The target is a bacterial ketosteroid isomerase.

Target sequence: MDTKIRLLEALYDRFNARDIDGVLASLTDDVAWANGMEGGHVHGPEAIRAYWTHQWSVIDPRVEPVGFHRRDGETVRVDVRQIVHDLKGTLLADAVVGHVFQFRGGKVARFDIEEA

Starting nanobody, numbered sequentially like the target: EVQLLESGGGLVQPGGSLRLSCAASGRSSIIFGWAWFRQAPGKERELVSEIIGFYRKNYADSVKGRFTISRDNSKNTLYLQMNSLKPEDTAVYYCNALDVTRDDTYYYWGQGTLVTVSS

The two are predicted to dock like this:
């Protein structure tokens, strides 16, 4: 099927498994990654690693793709159920958001978040 | 510890507008969510609007289409733009921040700012 969709399915599985290195291997060196907590973007795999490591030290997010939508040859929108607990297991959020991925050379070069 | 200070309340005629601000100060932390609550005399405090993370916004049915919540991370400030105000919007408006740390989840409240809508 679509290799970009397969890559994204694996990316979500690896994120949920906390396999940082597995996710970063699918990203370009100059990737721009949306900061879902504060807005704006973090740039490059090292910044993304720091962002996620800090995020996971205070919350426990789980991301579940529920729909894939090709916008053009290099852009995929994913409808994602985001379920977030604190580290004690208290539910903080359960909502659907839009994830938009732009590819370059078979890797993710940009990630943006849209409202559902 | 986070301190919240609301401002922008006042007396306004029906149909008018106000913009509330809530400035956060104190130690650096992850504020997972922000909210505006309000409490009219003799009534329970009710949620008006909230932002969870940066992108997820919710509104009470009574204020949808009239109120807009927003945040400015560079100023560490939450806003509530209130348009088409009605007498039933009269209340003390409270800012609330949900701070999540490694050890626990904390809710911080401001002191409140009074909004009075009357002719």

All structures and binding effects here are computed estimates that still need testing by experiment.

Do F32G and Y55K together leave the nanobody's affinity intact? No, predicted affinity drops sharply. In the starting design, F32 of CDR1 rests against a hydrophobic patch formed by the target's M37, I59, V84, L92 and A93, while Y55 of CDR2 meets target G36 and I113. Glycine removes one ring and lysine replaces the other with a flexible, charged chain. Either could be costly, but the mutant has no reliable modelled position on the target. The starting design remains the current lead.

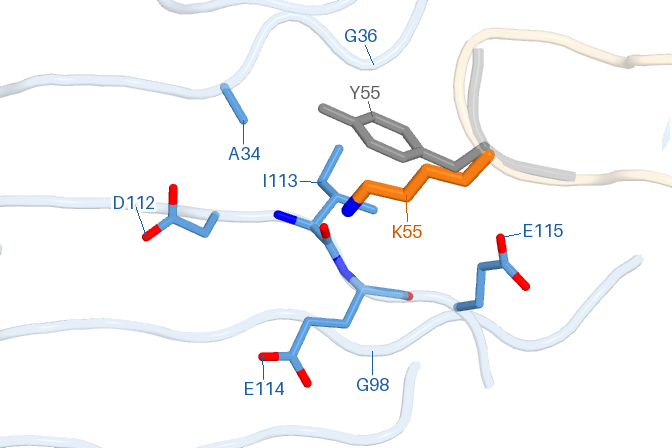
Y55K overlaid on the earlier design's pose near target G36 and I113, with the old side chain gray, the new one orange and target residues blue. Each close-up shows one of several predicted models, with close polar atoms joined by dashes; some don't hold up in repeat predictions, and the text doesn't count them.

What are F54L and Y55L likely to do to binding? Likely diminish it. The nanobody's F54, in CDR2, forms a backbone hydrogen bond with target G36 and lies against E38 and G39. Leucines keep this residue and its neighbor hydrophobic but lack the flat faces that may suit a glycine-rich loop. The mutant's placement is uncertain, and neither mutation is kept.

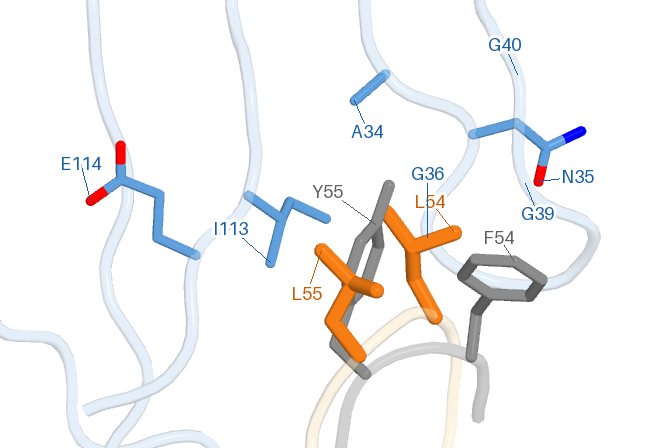
F54L and Y55L near target G36, G39 and I113.

V100Y: keep or toss, binding-wise? Toss; predicted binding worsens greatly. V100, in CDR3, nestles against the target's V58, I59 and L92. Tyrosine is much larger and carries a polar hydroxyl, so it may not fit a spot that suits compact valine, though no dependable pose emerges to confirm this.

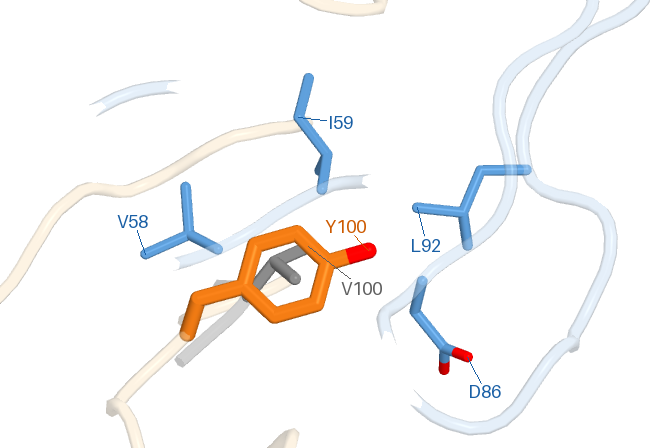
V100Y beside target V58, I59, D86 and L92.

Does affinity survive I30V, F54L and V100E? No, it is predicted to fall steeply. I30, in CDR1, touches target H54 and V58, and valine shortens its reach. F54L removes the ring beside the target's G36 loop, and V100E brings a charge to a hydrophobic patch. That charge is a plausible culprit, but with three mutations and no trustworthy pose, blame cannot be assigned.

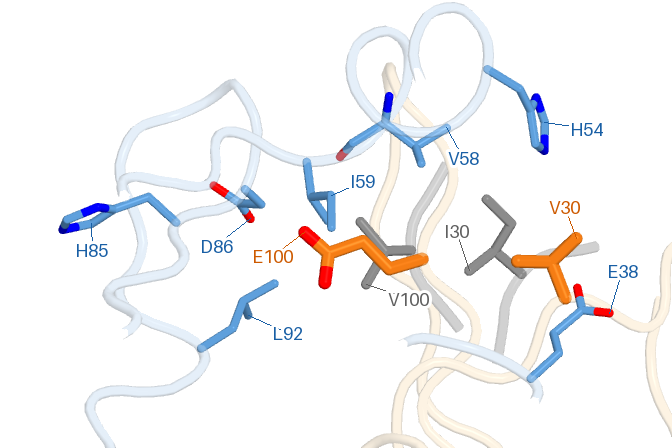
V100E and I30V overlaid on the earlier design's pose, near target H54, V58, I59 and L92.

What's D103K likely to do to binding? Likely weaken it. The backbone of D103, in CDR3, hydrogen-bonds to target K88. Lysine could in principle make the same bond, but it swaps a negative charge for a positive one near that target lysine. Repulsion is a reasonable guess, since the mutant cannot be placed with confidence. D103 stays.

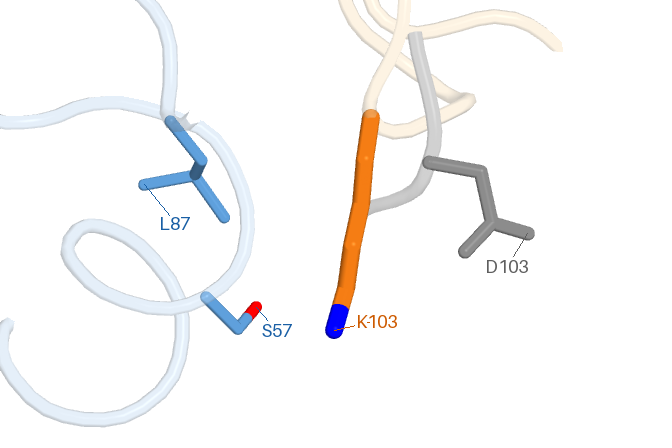
D103K near target S57 and L87.

G53D, F54V and Y55D: keep or toss? Toss; modelled binding is much worse. The nanobody's G53 only grazes target G36 and M37, while F54 and Y55 supply the main CDR2 contacts nearby. The mutant loses both rings and gains two acids close to target E38, which may be unfavorable. It settles into no clear pose, and the three effects cannot be separated.

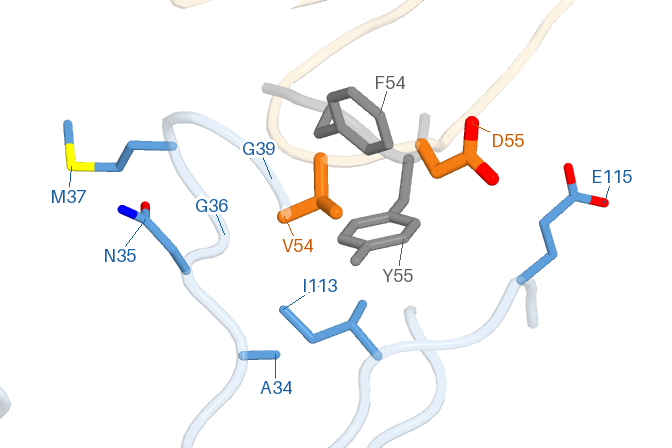
F54V and Y55D near target G36, M37, G39 and I113.

Does G33S leave affinity intact? It does more than that: predicted affinity increases. Neither glycine nor serine at this CDR1 position makes steady contact with the target. Serine may restrict the backbone next to F32, and an unfavorable approach between the nanobody's D104 and target D86 disappears in this model, but the contacts offer no direct explanation. The G33S mutant becomes the current lead.

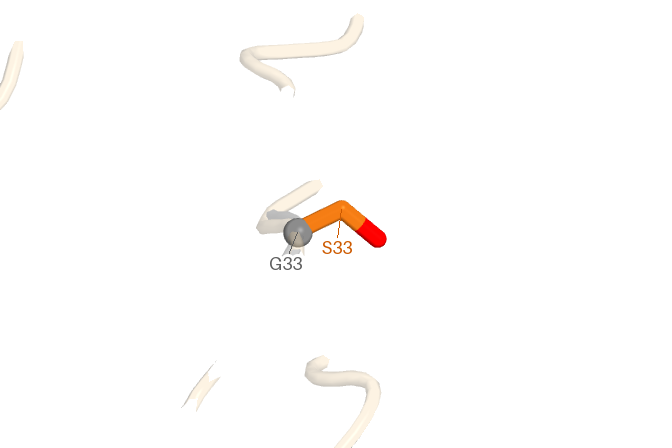
G33S, with no target residue close enough to be drawn.

What's R102K likely to do to binding? Likely next to nothing. Arginine at this CDR3 position just brushes target S57, V58 and L87, and lysine does the same. Exchanging one long, positive side chain for another seems to matter little at the rim of the interface. The current lead retains R102.

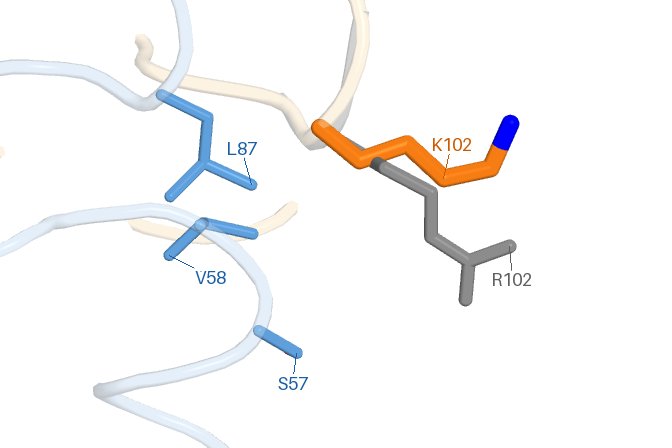
R102K beside target S57, V58 and L87.

F32D: keep or toss, binding-wise? Toss; computed binding deteriorates badly. In the current lead, F32 covers the target's I59, V84, L92 and A93. Aspartate is too short to cover that surface, and its charge would be costly to bury there. No convincing pose is found. Because this mutation stands alone, it directly supports the importance of the nanobody's residue 32.

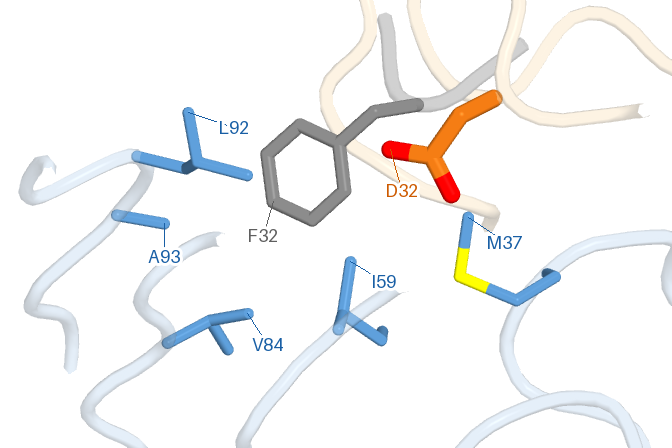
F32D overlaid on the earlier design's pose, among target M37, I59, V84, L92 and A93.

Do F54L and T105I preserve affinity? No, the predicted loss is large. T105, in CDR3, hydrogen-bonds to target D86, and isoleucine has no hydroxyl to offer that acid. F54L again alters the contact with target E38 and G39. The binding arrangement is unresolved. F54L has now appeared in three weaker mutants, but never alone, so its own cost is unknown.

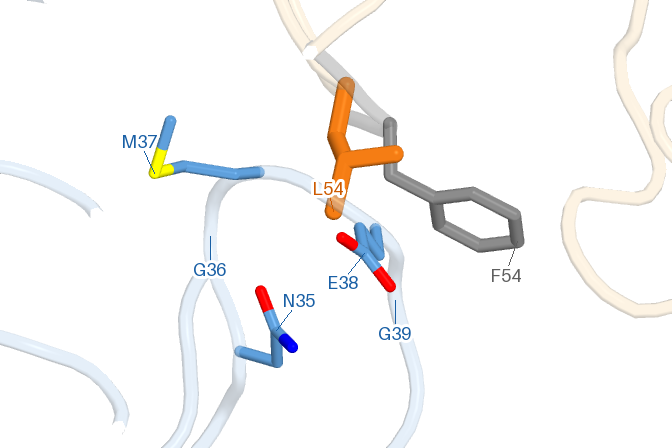
F54L beside the target loop from N35 to G39.

What are I30L and W34M likely to do to binding? Likely enhance it. The nanobody's I30 touches target H54 and V58, whereas L30 reaches M37, V58 and I59, shifting toward the hydrophobic patch that F32 occupies. Neither tryptophan nor methionine at CDR1 position 34 holds a steady target contact, and the backbone bond from D103 to target K88 is lost. Leucine's different branching may fit better, though W34M could contribute indirectly. Both mutations join G33S in the current lead.

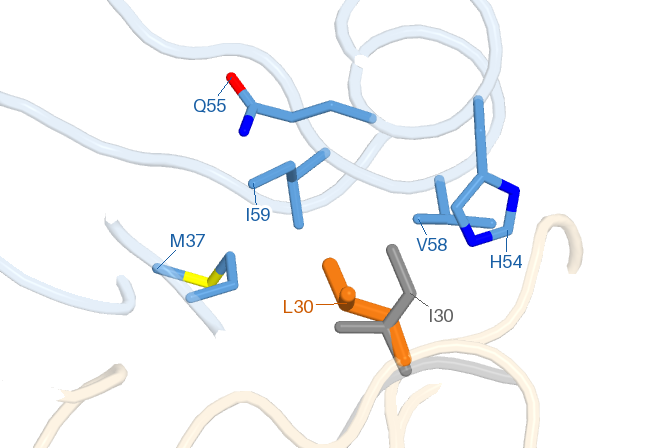
I30L near target M37, H54, Q55, V58 and I59.

F54D and K57P: keep or toss? Toss; predicted binding is far weaker. In the current lead, the nanobody's F54 makes backbone hydrogen bonds with target G36 and M37. D54 gives these up, touching G36 and I113 and hydrogen-bonding to Q82 instead. The nanobody's Y55 leaves target G36, G39 and I113 for Q82 and A93, while P57 loses the faint contact K57 had with target E115. The new contacts apparently do not repay the old ones, or proline may strain CDR2.

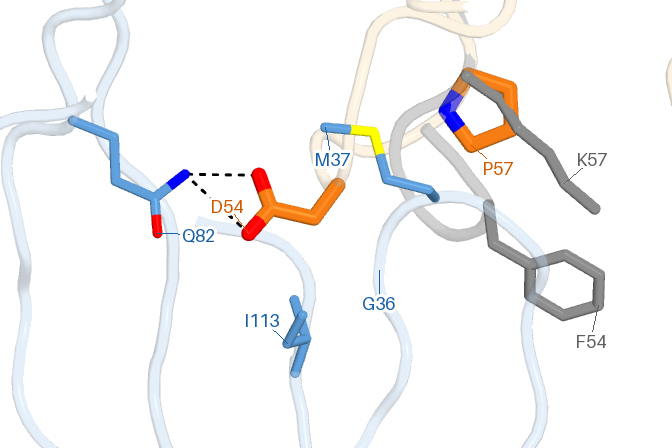
F54D and K57P, with the old binder overlaid on the new pose, near target G36, M37, Q82 and I113.

Do G53I, F54D and R56P leave affinity intact? Better than intact: predicted affinity rises. CDR2 rearranges, and the nanobody's I53 presses against target M37, which glycine scarcely reached. Its I51 also meets M37, as L30 and F32 let go of that residue and L30 picks up target Q55. D54 trades the backbone bonds with target G36 and M37 for a hydrogen bond to target Y51 and a backbone bond to Q82.

The nanobody's R56 had bonded to Q82 and touched V97; P56 lies across target V97, I113, E114 and E115, and Y55 now bonds to the Q82 backbone. F54D thus appears in both weaker and stronger predicted binders, so its value probably depends on its neighbors, with isoleucine adding hydrophobic contact and proline perhaps fixing the loop's shape. All three mutations enter the current lead as a set.

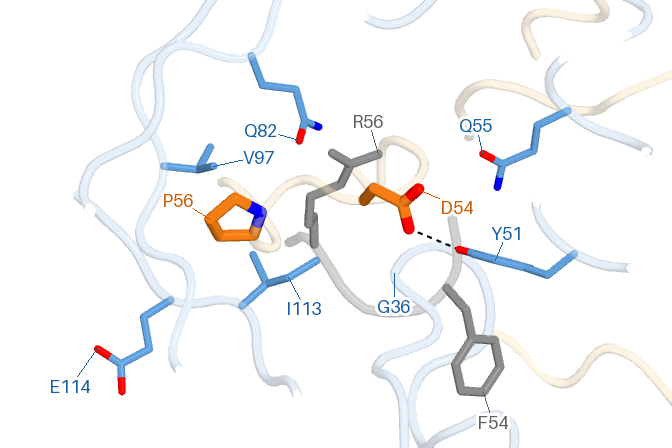
F54D and R56P, with the old binder overlaid on the new pose, near target Y51, Q82, V97 and I113.

What are F32Q, I51F and K57Y likely to do to binding? Likely diminish it severely. Glutamine puts a polar group where F32 meets the target's hydrophobic patch. Phenylalanine may crowd target M37 where the nanobody's I51 fits, and tyrosine replaces a lysine that only skims target E115. The model yields no secure placement. F32Q is a natural suspect given the F32D result, but it is not tested alone.

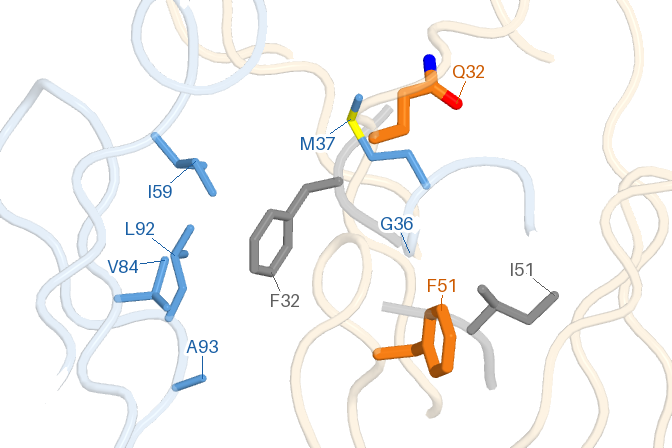
F32Q and I51F near target M37, I59, V84, L92 and A93.

I52Q, I53Y and D54E: keep or toss, binding-wise? Toss; modelled binding suffers heavily. The nanobody's residue 52 makes only glancing contact before and after. Y53 reaches beyond target M37 to Q55, I59, P61 and V84, hydrogen-bonding to Q55. However, E54 returns to target G36 and I113, giving up the bonds to target Y51 and Q82. The nanobody's Y55 also loses Q82, and its I51 loses M37. The larger side chains may displace CDR2, a reminder that extra contacts at one position can come at the expense of a whole loop.

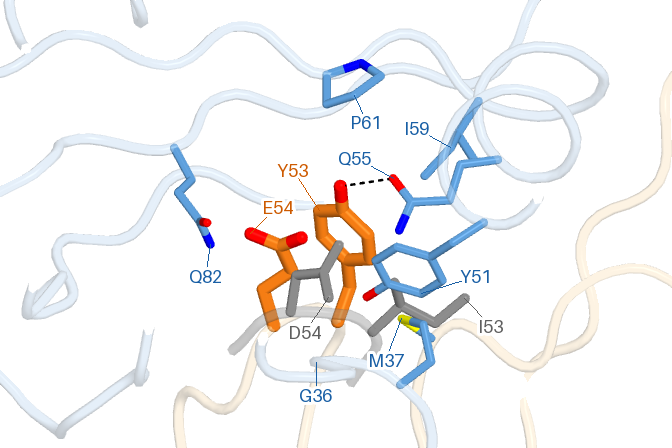
D54E and I53Y near target G36, M37, Y51, Q55, I59 and Q82.

Do F32Y and D104Q leave affinity intact? Yes, predicted affinity is about the same. Y32 covers target I59, V84, L92 and A93 just as F32 does, suggesting that the ring is what counts. In the current lead, D104 of CDR3 forms a salt bridge with target K88 but sits near the like-charged D86; glutamine removes both interactions, which may cancel out. Framework residue R71 also gains a salt bridge with target E38. With no clear net gain, neither mutation is kept.

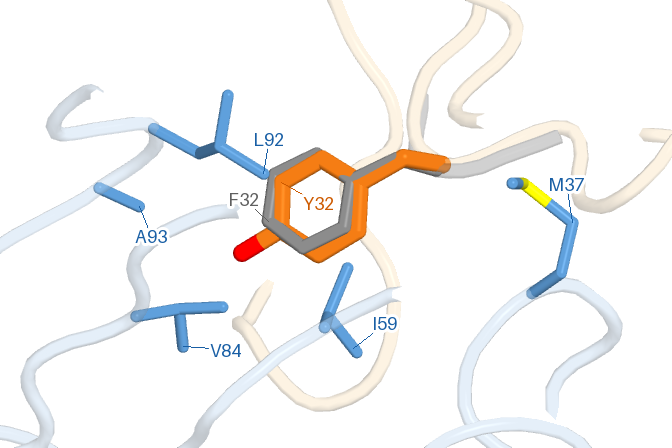
F32Y among target M37, I59, V84, L92 and A93.

The best design overall carries I30L, G33S, W34M, G53I, F54D and R56P. It is predicted to bind far better than the starting nanobody, and its interface is modelled with confidence.

Final sequence: EVQLLESGGGLVQPGGSLRLSCAASGRSSLIFSMAWFRQAPGKERELVSEIIIDYPKNYADSVKGRFTISRDNSKNTLYLQMNSLKPEDTAVYYCNALDVTRDDTYYYWGQGTLVTVSS

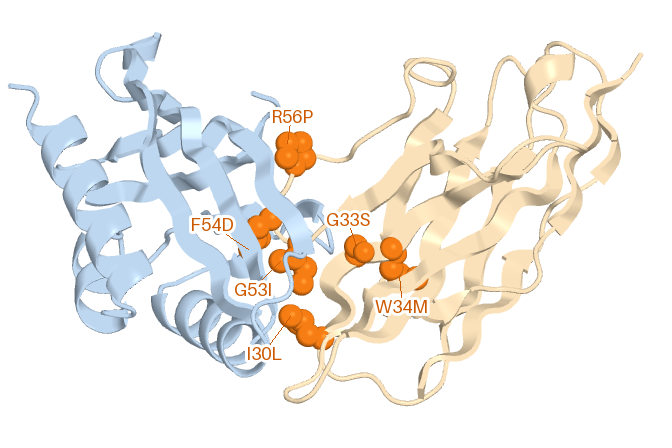
The whole final complex, with the target pale blue, the nanobody pale orange and the side chains that differ from the start shown as orange spheres.

For this target, the predictions favor hydrophobic cover over V58, I59, V84, L92 and A93. On the nanobody, that means an aromatic ring at position 32, a compact valine at 100, and leucine at 30, introduced together with M34. Serine is preferred to glycine at 33, despite making no steady contact.

In CDR2, they favor a cooperating set: isoleucines at 51 and 53 against target M37, a short aspartate at 54 bonding to target Y51 and Q82, tyrosine at 55 along target Q82, V84, A93, A95 and V97, and proline at 56 against target V97 and I113. In CDR3, the preferred design retains D103 and the hydrogen bond from T105 to target D86, while positions 102 and 104 appear more forgiving.

The predictions argue against charge at nanobody position 32, a bulky ring at 100 and lysine at 103. On the weaker evidence of combined mutations, they also discourage small or polar replacements for F32, removing the ring at 55, proline at 57, and enlarging residues 53 and 54 once CDR2 sits against target Y51 and Q82.